Student: The target is a zinc ribbon domain-containing protein from Gorillibacterium, possibly just one domain of it: MMTSEMTICQSCAMPLTTPETFGTNADGSKNEEYCTYCMQDGIFLDDCSMEKQIEDCIPHVSNNNPYPDAGAARTAMHEIFPKLKRWSKER

The starting binder is a nanobody: EVQLVESGGGLVQAGGSLRLSCVASGIISDLVLSAWYRQPPGNERDWVATIFLDTTTYADSVKGRFTVSRDNAKNTLYLQMNSLEPEDTATYYCWDAATQIWGQGTLVTVSS

Predicted structure:
Amino acid sequence: MMTSEMTICQSCAMPLTTPETFGTNADGSKNEEYCTYCMQDGIFLDDCSMEKQIEDCIPHVSNNNPYPDAGAARTAMHEIFPKLKRWSKER
Amino acid sequence: EVQLVESGGGLVQAGGSLRLSCVASGIISDLVLSAWYRQPPGNERDWVATIFLDTTTYADSVKGRFTVSRDNAKNTLYLQMNSLEPEDTATYYCWDAATQIWGQGTLVTVSS
Repeated sequence: MMTSEMTICQSCAMPLTTPETFGTNADGSKNEEYCTYCMQDGIFLDDCSMEKQIEDCIPHVSNNNPYPDAGAARTAMHEIFPKLKRWSKER
Repeated sequence: EVQLVESGGGLVQAGGSLRLSCVASGIISDLVLSAWYRQPPGNERDWVATIFLDTTTYADSVKGRFTVSRDNAKNTLYLQMNSLEPEDTATYYCWDAATQIWGQGTLVTVSS
């Protein structure tokens, strides 16, 4: 079975639903692990902490889309983001 | 065309259990960030639970009684509802972030 069960950006957790949402590698090819808003030319566009990335994402998911408020979204993201590739590495 | 279709609603006695399903059809959704809401008769739509990857989050009123799960092979979101109370009576809706659409709802009536 070759099917990946989940397709989300490994930096901001945005669903990667179309090729237009994919980022790009250093050679210009599509990067299927990070979205276009997080990675271009193999480089993260915002050199920020995980906590800042979480805070930047909260407004996009905290108005019943799907979390009811910022508190619920923040709690969930602090559980999710450490599992993403960008943030799971210690170094 | 993308659609979410809820099913599994019905009449159930207090203390009983019911499992709701939300089947996504169409091109794009793998239900990675999805939620259940409910609208009690004559009231506003309330958040019930969210699933994001393997992380589930629940409203306090249903925590411990309801469980959200996802079956990727069937492109289906489930809401397992246990220990139902009359206050759980509502039309239940699913919502998905990738498509930003709502289902049409399925009615759950819990009798005392």

Where do they meet?

Tutor: In sequential numbering, the target's loop from N64 to P68 meets binder L33 in CDR1, T50 in CDR2, W95 in CDR3, and framework Y37 and W47. Binder V32 and L53 touch target strand residue I8, while binder F52 and T55 reach the target helix carrying I80. All structures and outcomes here are computational predictions, not experimental measurements.

Student: What does T to S at binder position 50 do?

Tutor: It ranks lower. T50 rests against target P66 and Y67, whereas the serine variant has no reliable placement. Serine keeps the hydroxyl, so threonine's methyl probably matters.

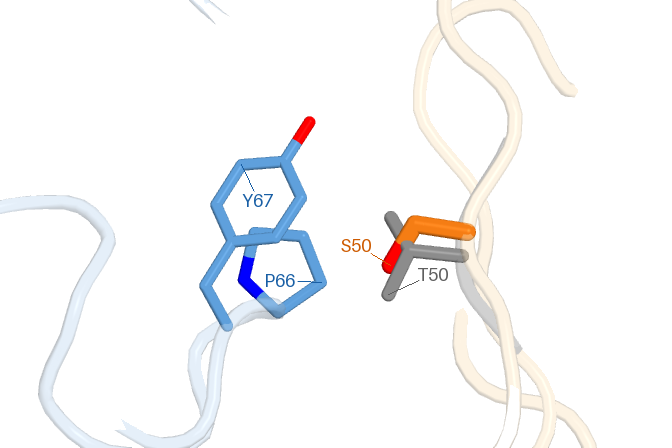
T to S at position 50 beside target P66 and Y67, with the old side chain gray, the new orange and target residues blue. These views use one predicted model apiece and draw its polar contacts as dashes; the description keeps to bonds found in a majority of the models.

Student: And D to M at position 30, in CDR1?

Tutor: A predicted loss. D30 only grazes target E5, M6 and T7, yet methionine leaves the binding arrangement uncertain. The contacts don't explain why.

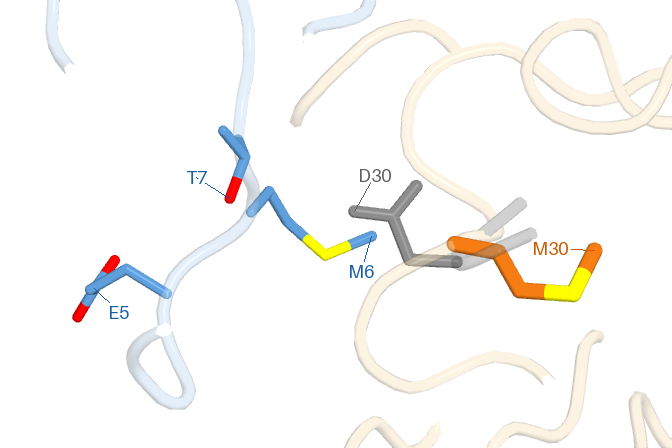
D to M at position 30, near target E5, M6 and T7.

Student: What about T to V at position 55, in CDR2?

Tutor: The modelled interface improves. Valine keeps target E79 and I80 and adds A76, while binder D54 gains a salt bridge to target K83. A methyl in place of the hydroxyl probably suits this partly nonpolar helix face. This becomes the parent sequence, which later steps build on until something outranks it.

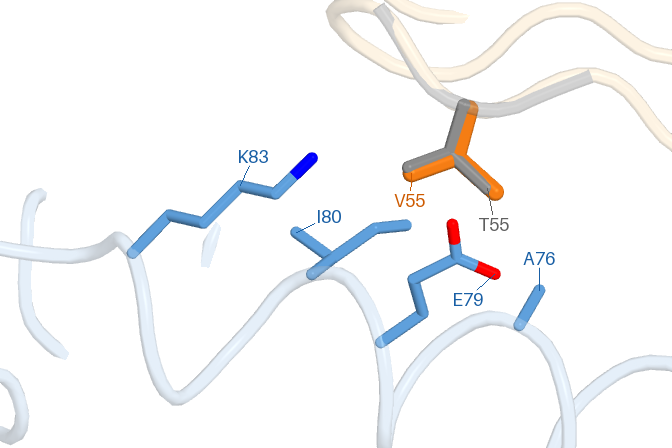
T to V at position 55, with target A76, E79, I80 and K83.

Student: Suppose we combine A to I at position 35, L to M at 53 and W to L at 95?

Tutor: That ranks lower, with no dependable pose. In the parent, A35 touches target P66, L53 meets target M6 and I8, and W95 covers target N65 and P66. Disturbed packing around the proline is plausible, but no substitution is isolated.

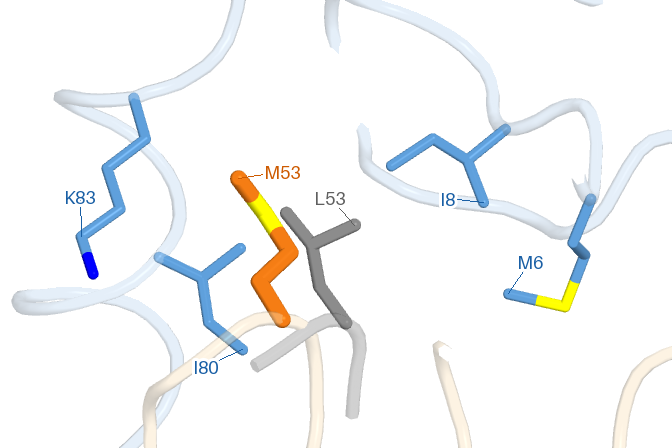
L to M at position 53, near target M6 and I8.

Student: How does V to Y at position 55 fare?

Tutor: It ranks about level, so V55 stays. Tyrosine adds target T75 to valine's contacts, and binder T50 gains a hydrogen bond to the target's P66 backbone. Packing lost elsewhere, against target P15 and Y67, may offset this.

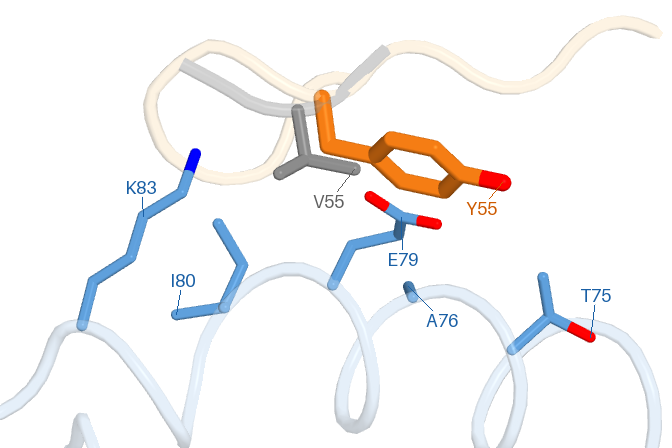
V to Y at position 55, with target T75, A76, E79 and I80.

Student: And F to I at position 52, in CDR2?

Tutor: The modelled interface deteriorates. Isoleucine keeps target Y67 and I80 but loses A13. The binder shifts, and its L33 and A35 leave target P66, suggesting that this branched shape seats it differently.

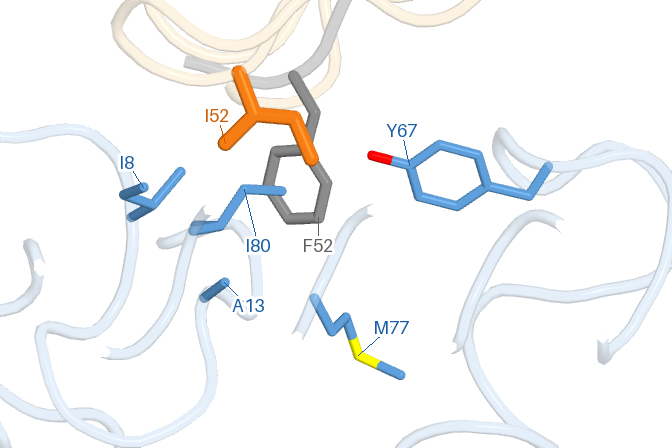
F to I at position 52, with target A13, Y67 and I80.

Student: Next door, what about L to R at position 53?

Tutor: The modelled interaction gets weaker. Leucine touches target M6 and I8, arginine only I8. A charge probably suits that greasy patch poorly.

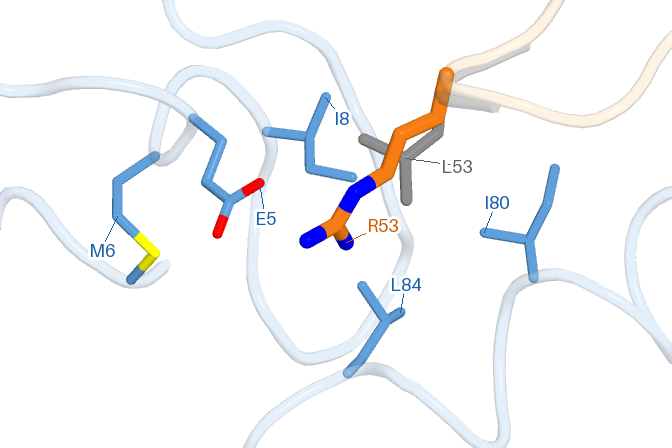
L to R at position 53, near target M6 and I8.

Student: What happens with L to F at position 33 plus A to Y at 97, in CDR3?

Tutor: A predicted gain, and both enter the parent sequence. F33 keeps target P66 and adds V61 and Y67. Position 97, previously without a steady partner, reaches target P15, V61 and N65, and binder Q100 hydrogen-bonds to that N65. The rings probably fill spare space, though their contributions can't be separated.

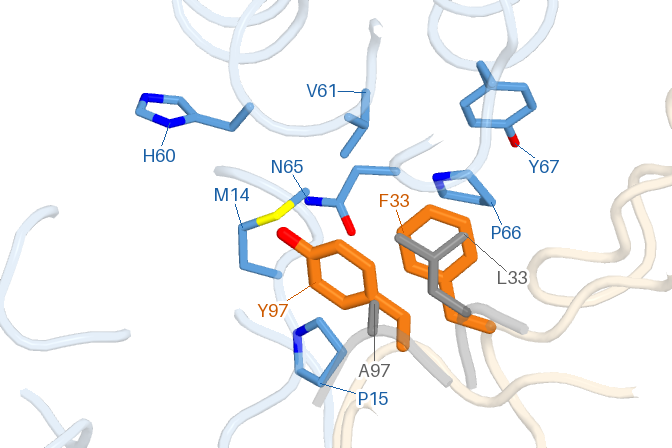
L to F at position 33 and A to Y at 97, with target P15, V61, N65, P66 and Y67.

Student: And S to N at position 29, F to L at 52 and L to G at 53?

Tutor: The trio ranks higher and is carried forward. Position 29 has no stable contact either way, L52 keeps target I80 but loses A13 and M77, and G53 gives up target I8. These sparser contacts don't explain the gain.

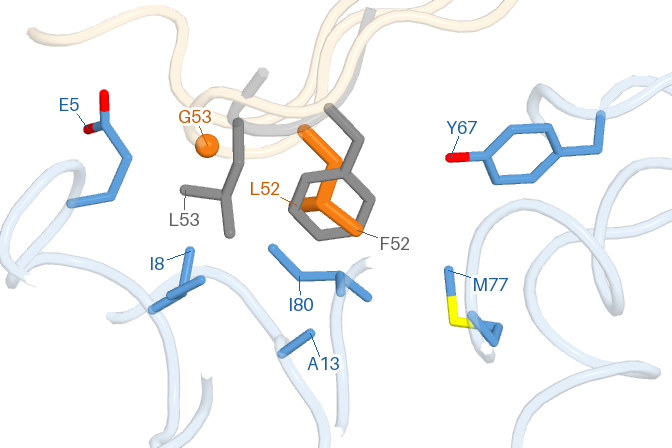
F to L at position 52 and L to G at 53, near target I8, A13, M77 and I80.

Student: What of F to Y at position 33, T to I at 50 and G to L at 53?

Tutor: This step ranks lower. Y33 trades target V61 for I8, I50 keeps threonine's partners, and L53 regains target I8. Binder V32, A35 and Y37 lose packing against target P15, P66 and N64 respectively, which may outweigh the additions.

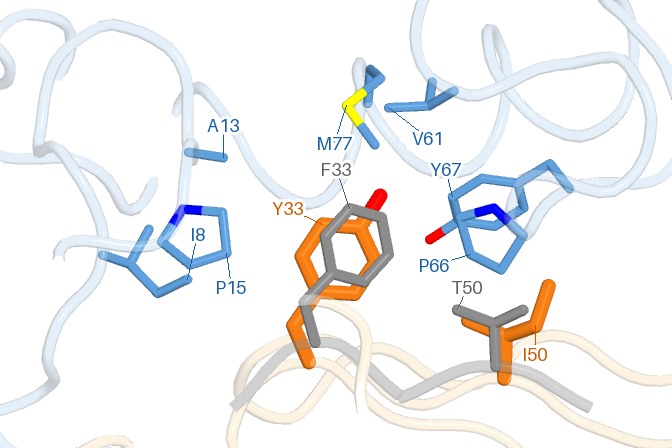
F to Y at position 33 and T to I at 50, with target I8, V61, P66 and Y67.

Student: How about F to D at position 33, L to D at 52 and D to Y at 54?

Tutor: A large predicted loss, with no credible docking. F33 sits among target P15, V61, P66 and Y67, and L52 against target I80, while D54 only brushes target S4 and K83 in this parent. Burying carboxylates against nonpolar surfaces is probably costly.

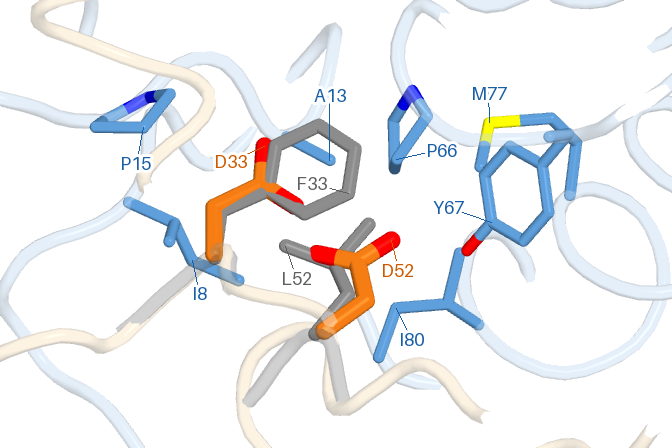
F to D at position 33 and L to D at 52, overlaid on the parent's pose near target P66, Y67 and I80.

Student: And T to I at position 57, in CDR2?

Tutor: The modelled interaction weakens. Threonine skims target Y67 and A76, whereas isoleucine engages A76, E79 and I80. However, binder V32 loses target I8, and F33 loses target V61 and Y67. Local packing seems to come at CDR1's expense.

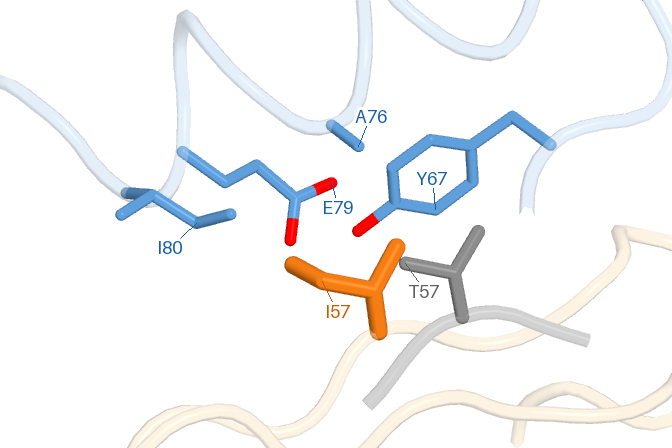
T to I at position 57, with target Y67, A76, E79 and I80.

Student: What follows from V to K at position 32, A to V at 35 and V to N at 55?

Tutor: The design ranks far lower and cannot be placed reliably. The parent's V32 touches target I8 and P15, its A35 target P66, and its V55 target E79 and I80. Added polarity or crowding could be responsible.

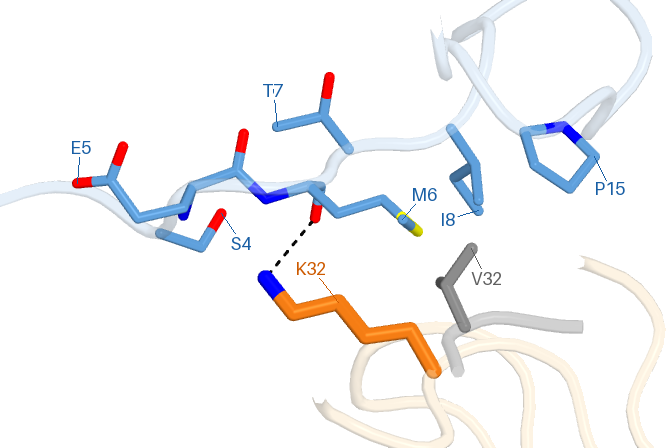
V to K at position 32, near target I8 and P15.

Student: What does L to E at position 52 give?

Tutor: A predicted loss. Glutamate keeps target I80 and adds I8 and A13, but binder F33 loses target Y67. Those nonpolar neighbours probably compensate poorly for stripping water from a charge.

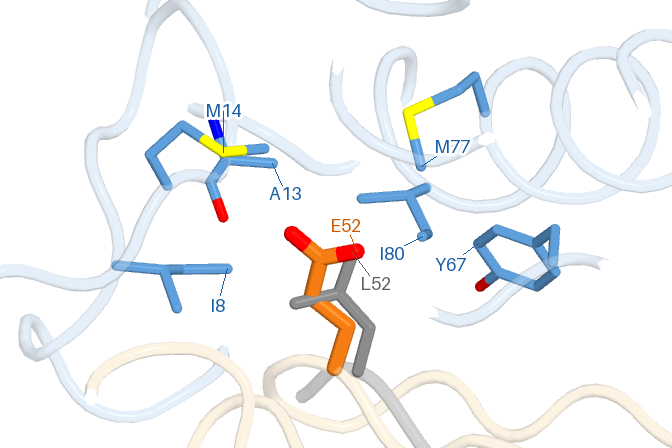
L to E at position 52, with target I8, A13 and I80.

Student: And V to I at position 32?

Tutor: The ranking is essentially unchanged, so V32 remains. Both side chains touch target I8 and P15, and the extra carbon finds no new partner.

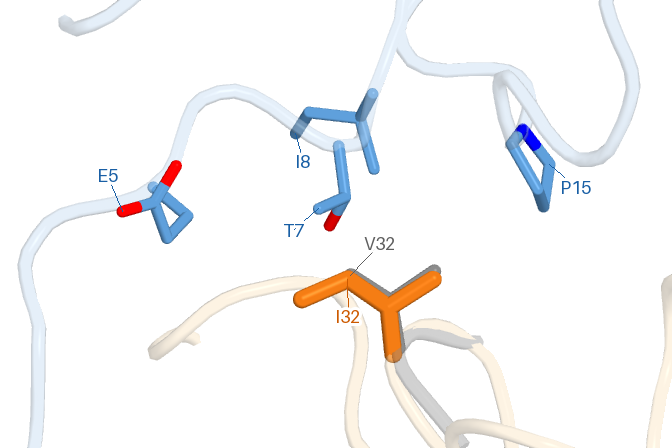
V to I at position 32, beside target I8 and P15.

Student: What about F to V at position 33, T to L at 50 and Y to Q at 97?

Tutor: The modelled interface deteriorates sharply, leaving no trustworthy pose. The rings covering target P15 and V61 disappear, and the side chain beside target P66 and Y67 grows. Any of these could contribute.

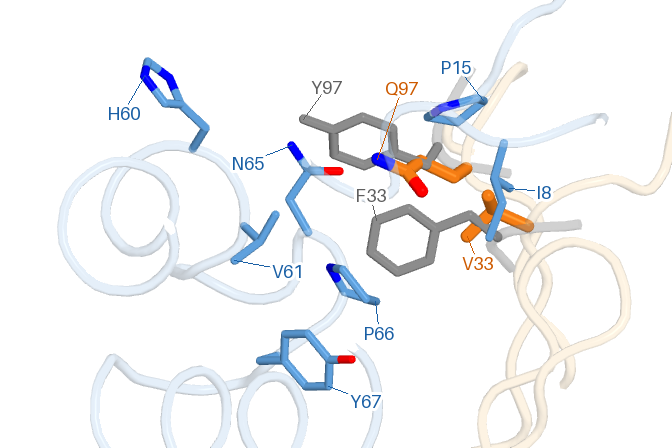
F to V at position 33 and Y to Q at 97, near target P15, V61, N65 and P66.

Student: How does G to Y at position 53 do?

Tutor: The modelled interaction gets stronger, and Y53 joins the parent sequence. Where glycine has no lasting contact, tyrosine touches target I8 and I80, apparently bridging strand and helix. Binder D30 also gains target M6, and V55 regains target A76.

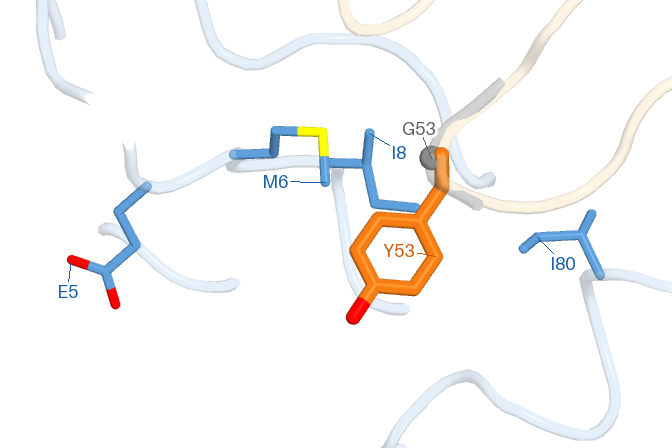
G to Y at position 53, with target M6, I8 and I80.

Student: And I to V at position 28, F to Y at 33 and T to L at 50?

Tutor: A large predicted loss, without a settled pose. I28 hardly reaches target M1, so suspicion falls on positions 33 and 50, which both press against target P66 and Y67 in the parent. Neither substitution is tested alone.

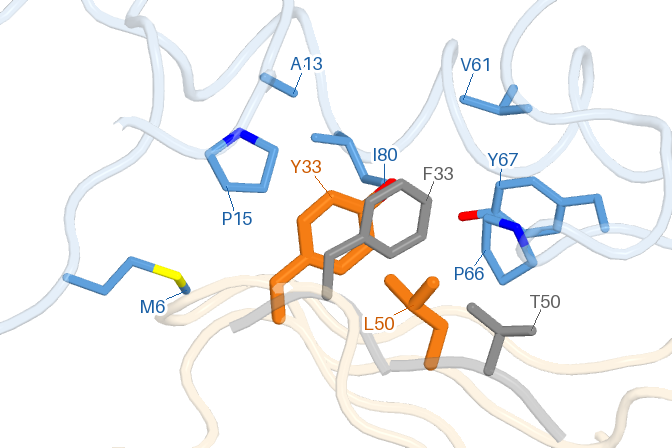
F to Y at position 33 and T to L at 50, near target V61, P66 and Y67.

Student: Which design comes out on top?

Tutor: The parent carrying Y53, which ranks far above the start and has a confidently predicted interface: EVQLVESGGGLVQAGGSLRLSCVASGIINDLVFSAWYRQPPGNERDWVATILYDVTTYADSVKGRFTVSRDNAKNTLYLQMNSLEPEDTATYYCWDYATQIWGQGTLVTVSS

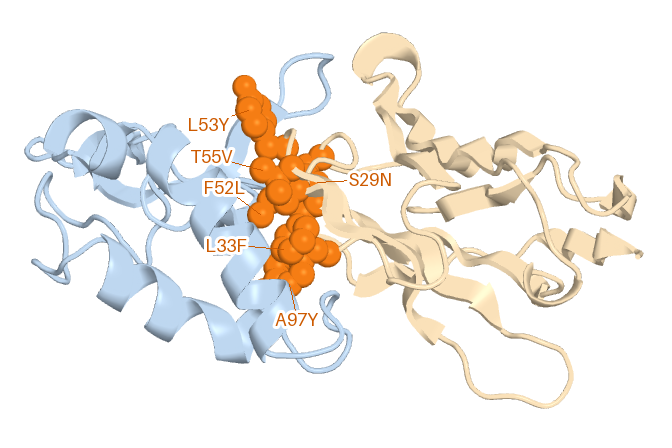
The final complex, with the target pale blue, the binder pale orange and side chains differing from the start as orange spheres.

Student: So what does this target want from a binder?

Tutor: The predictions favor aromatic cover around target P15, V61 and the N64 to P68 loop, supplied by binder F33, W47, W95 and Y97, with compact A35 and T50 alongside. Binder Y37 and Q100 add hydrogen bonds to that loop. Toward target I8 and the I80 helix, they favor binder V or I at 32, an uncharged L52, a bridging Y53 and V or Y at 55, with D54 pairing with target K83.

They disfavor charge at binder positions 52 and 53, as well as M30, S50, I52 and I57. Replacing F33 or enlarging positions 35 and 50 also looks risky, though that evidence comes only from combined substitutions.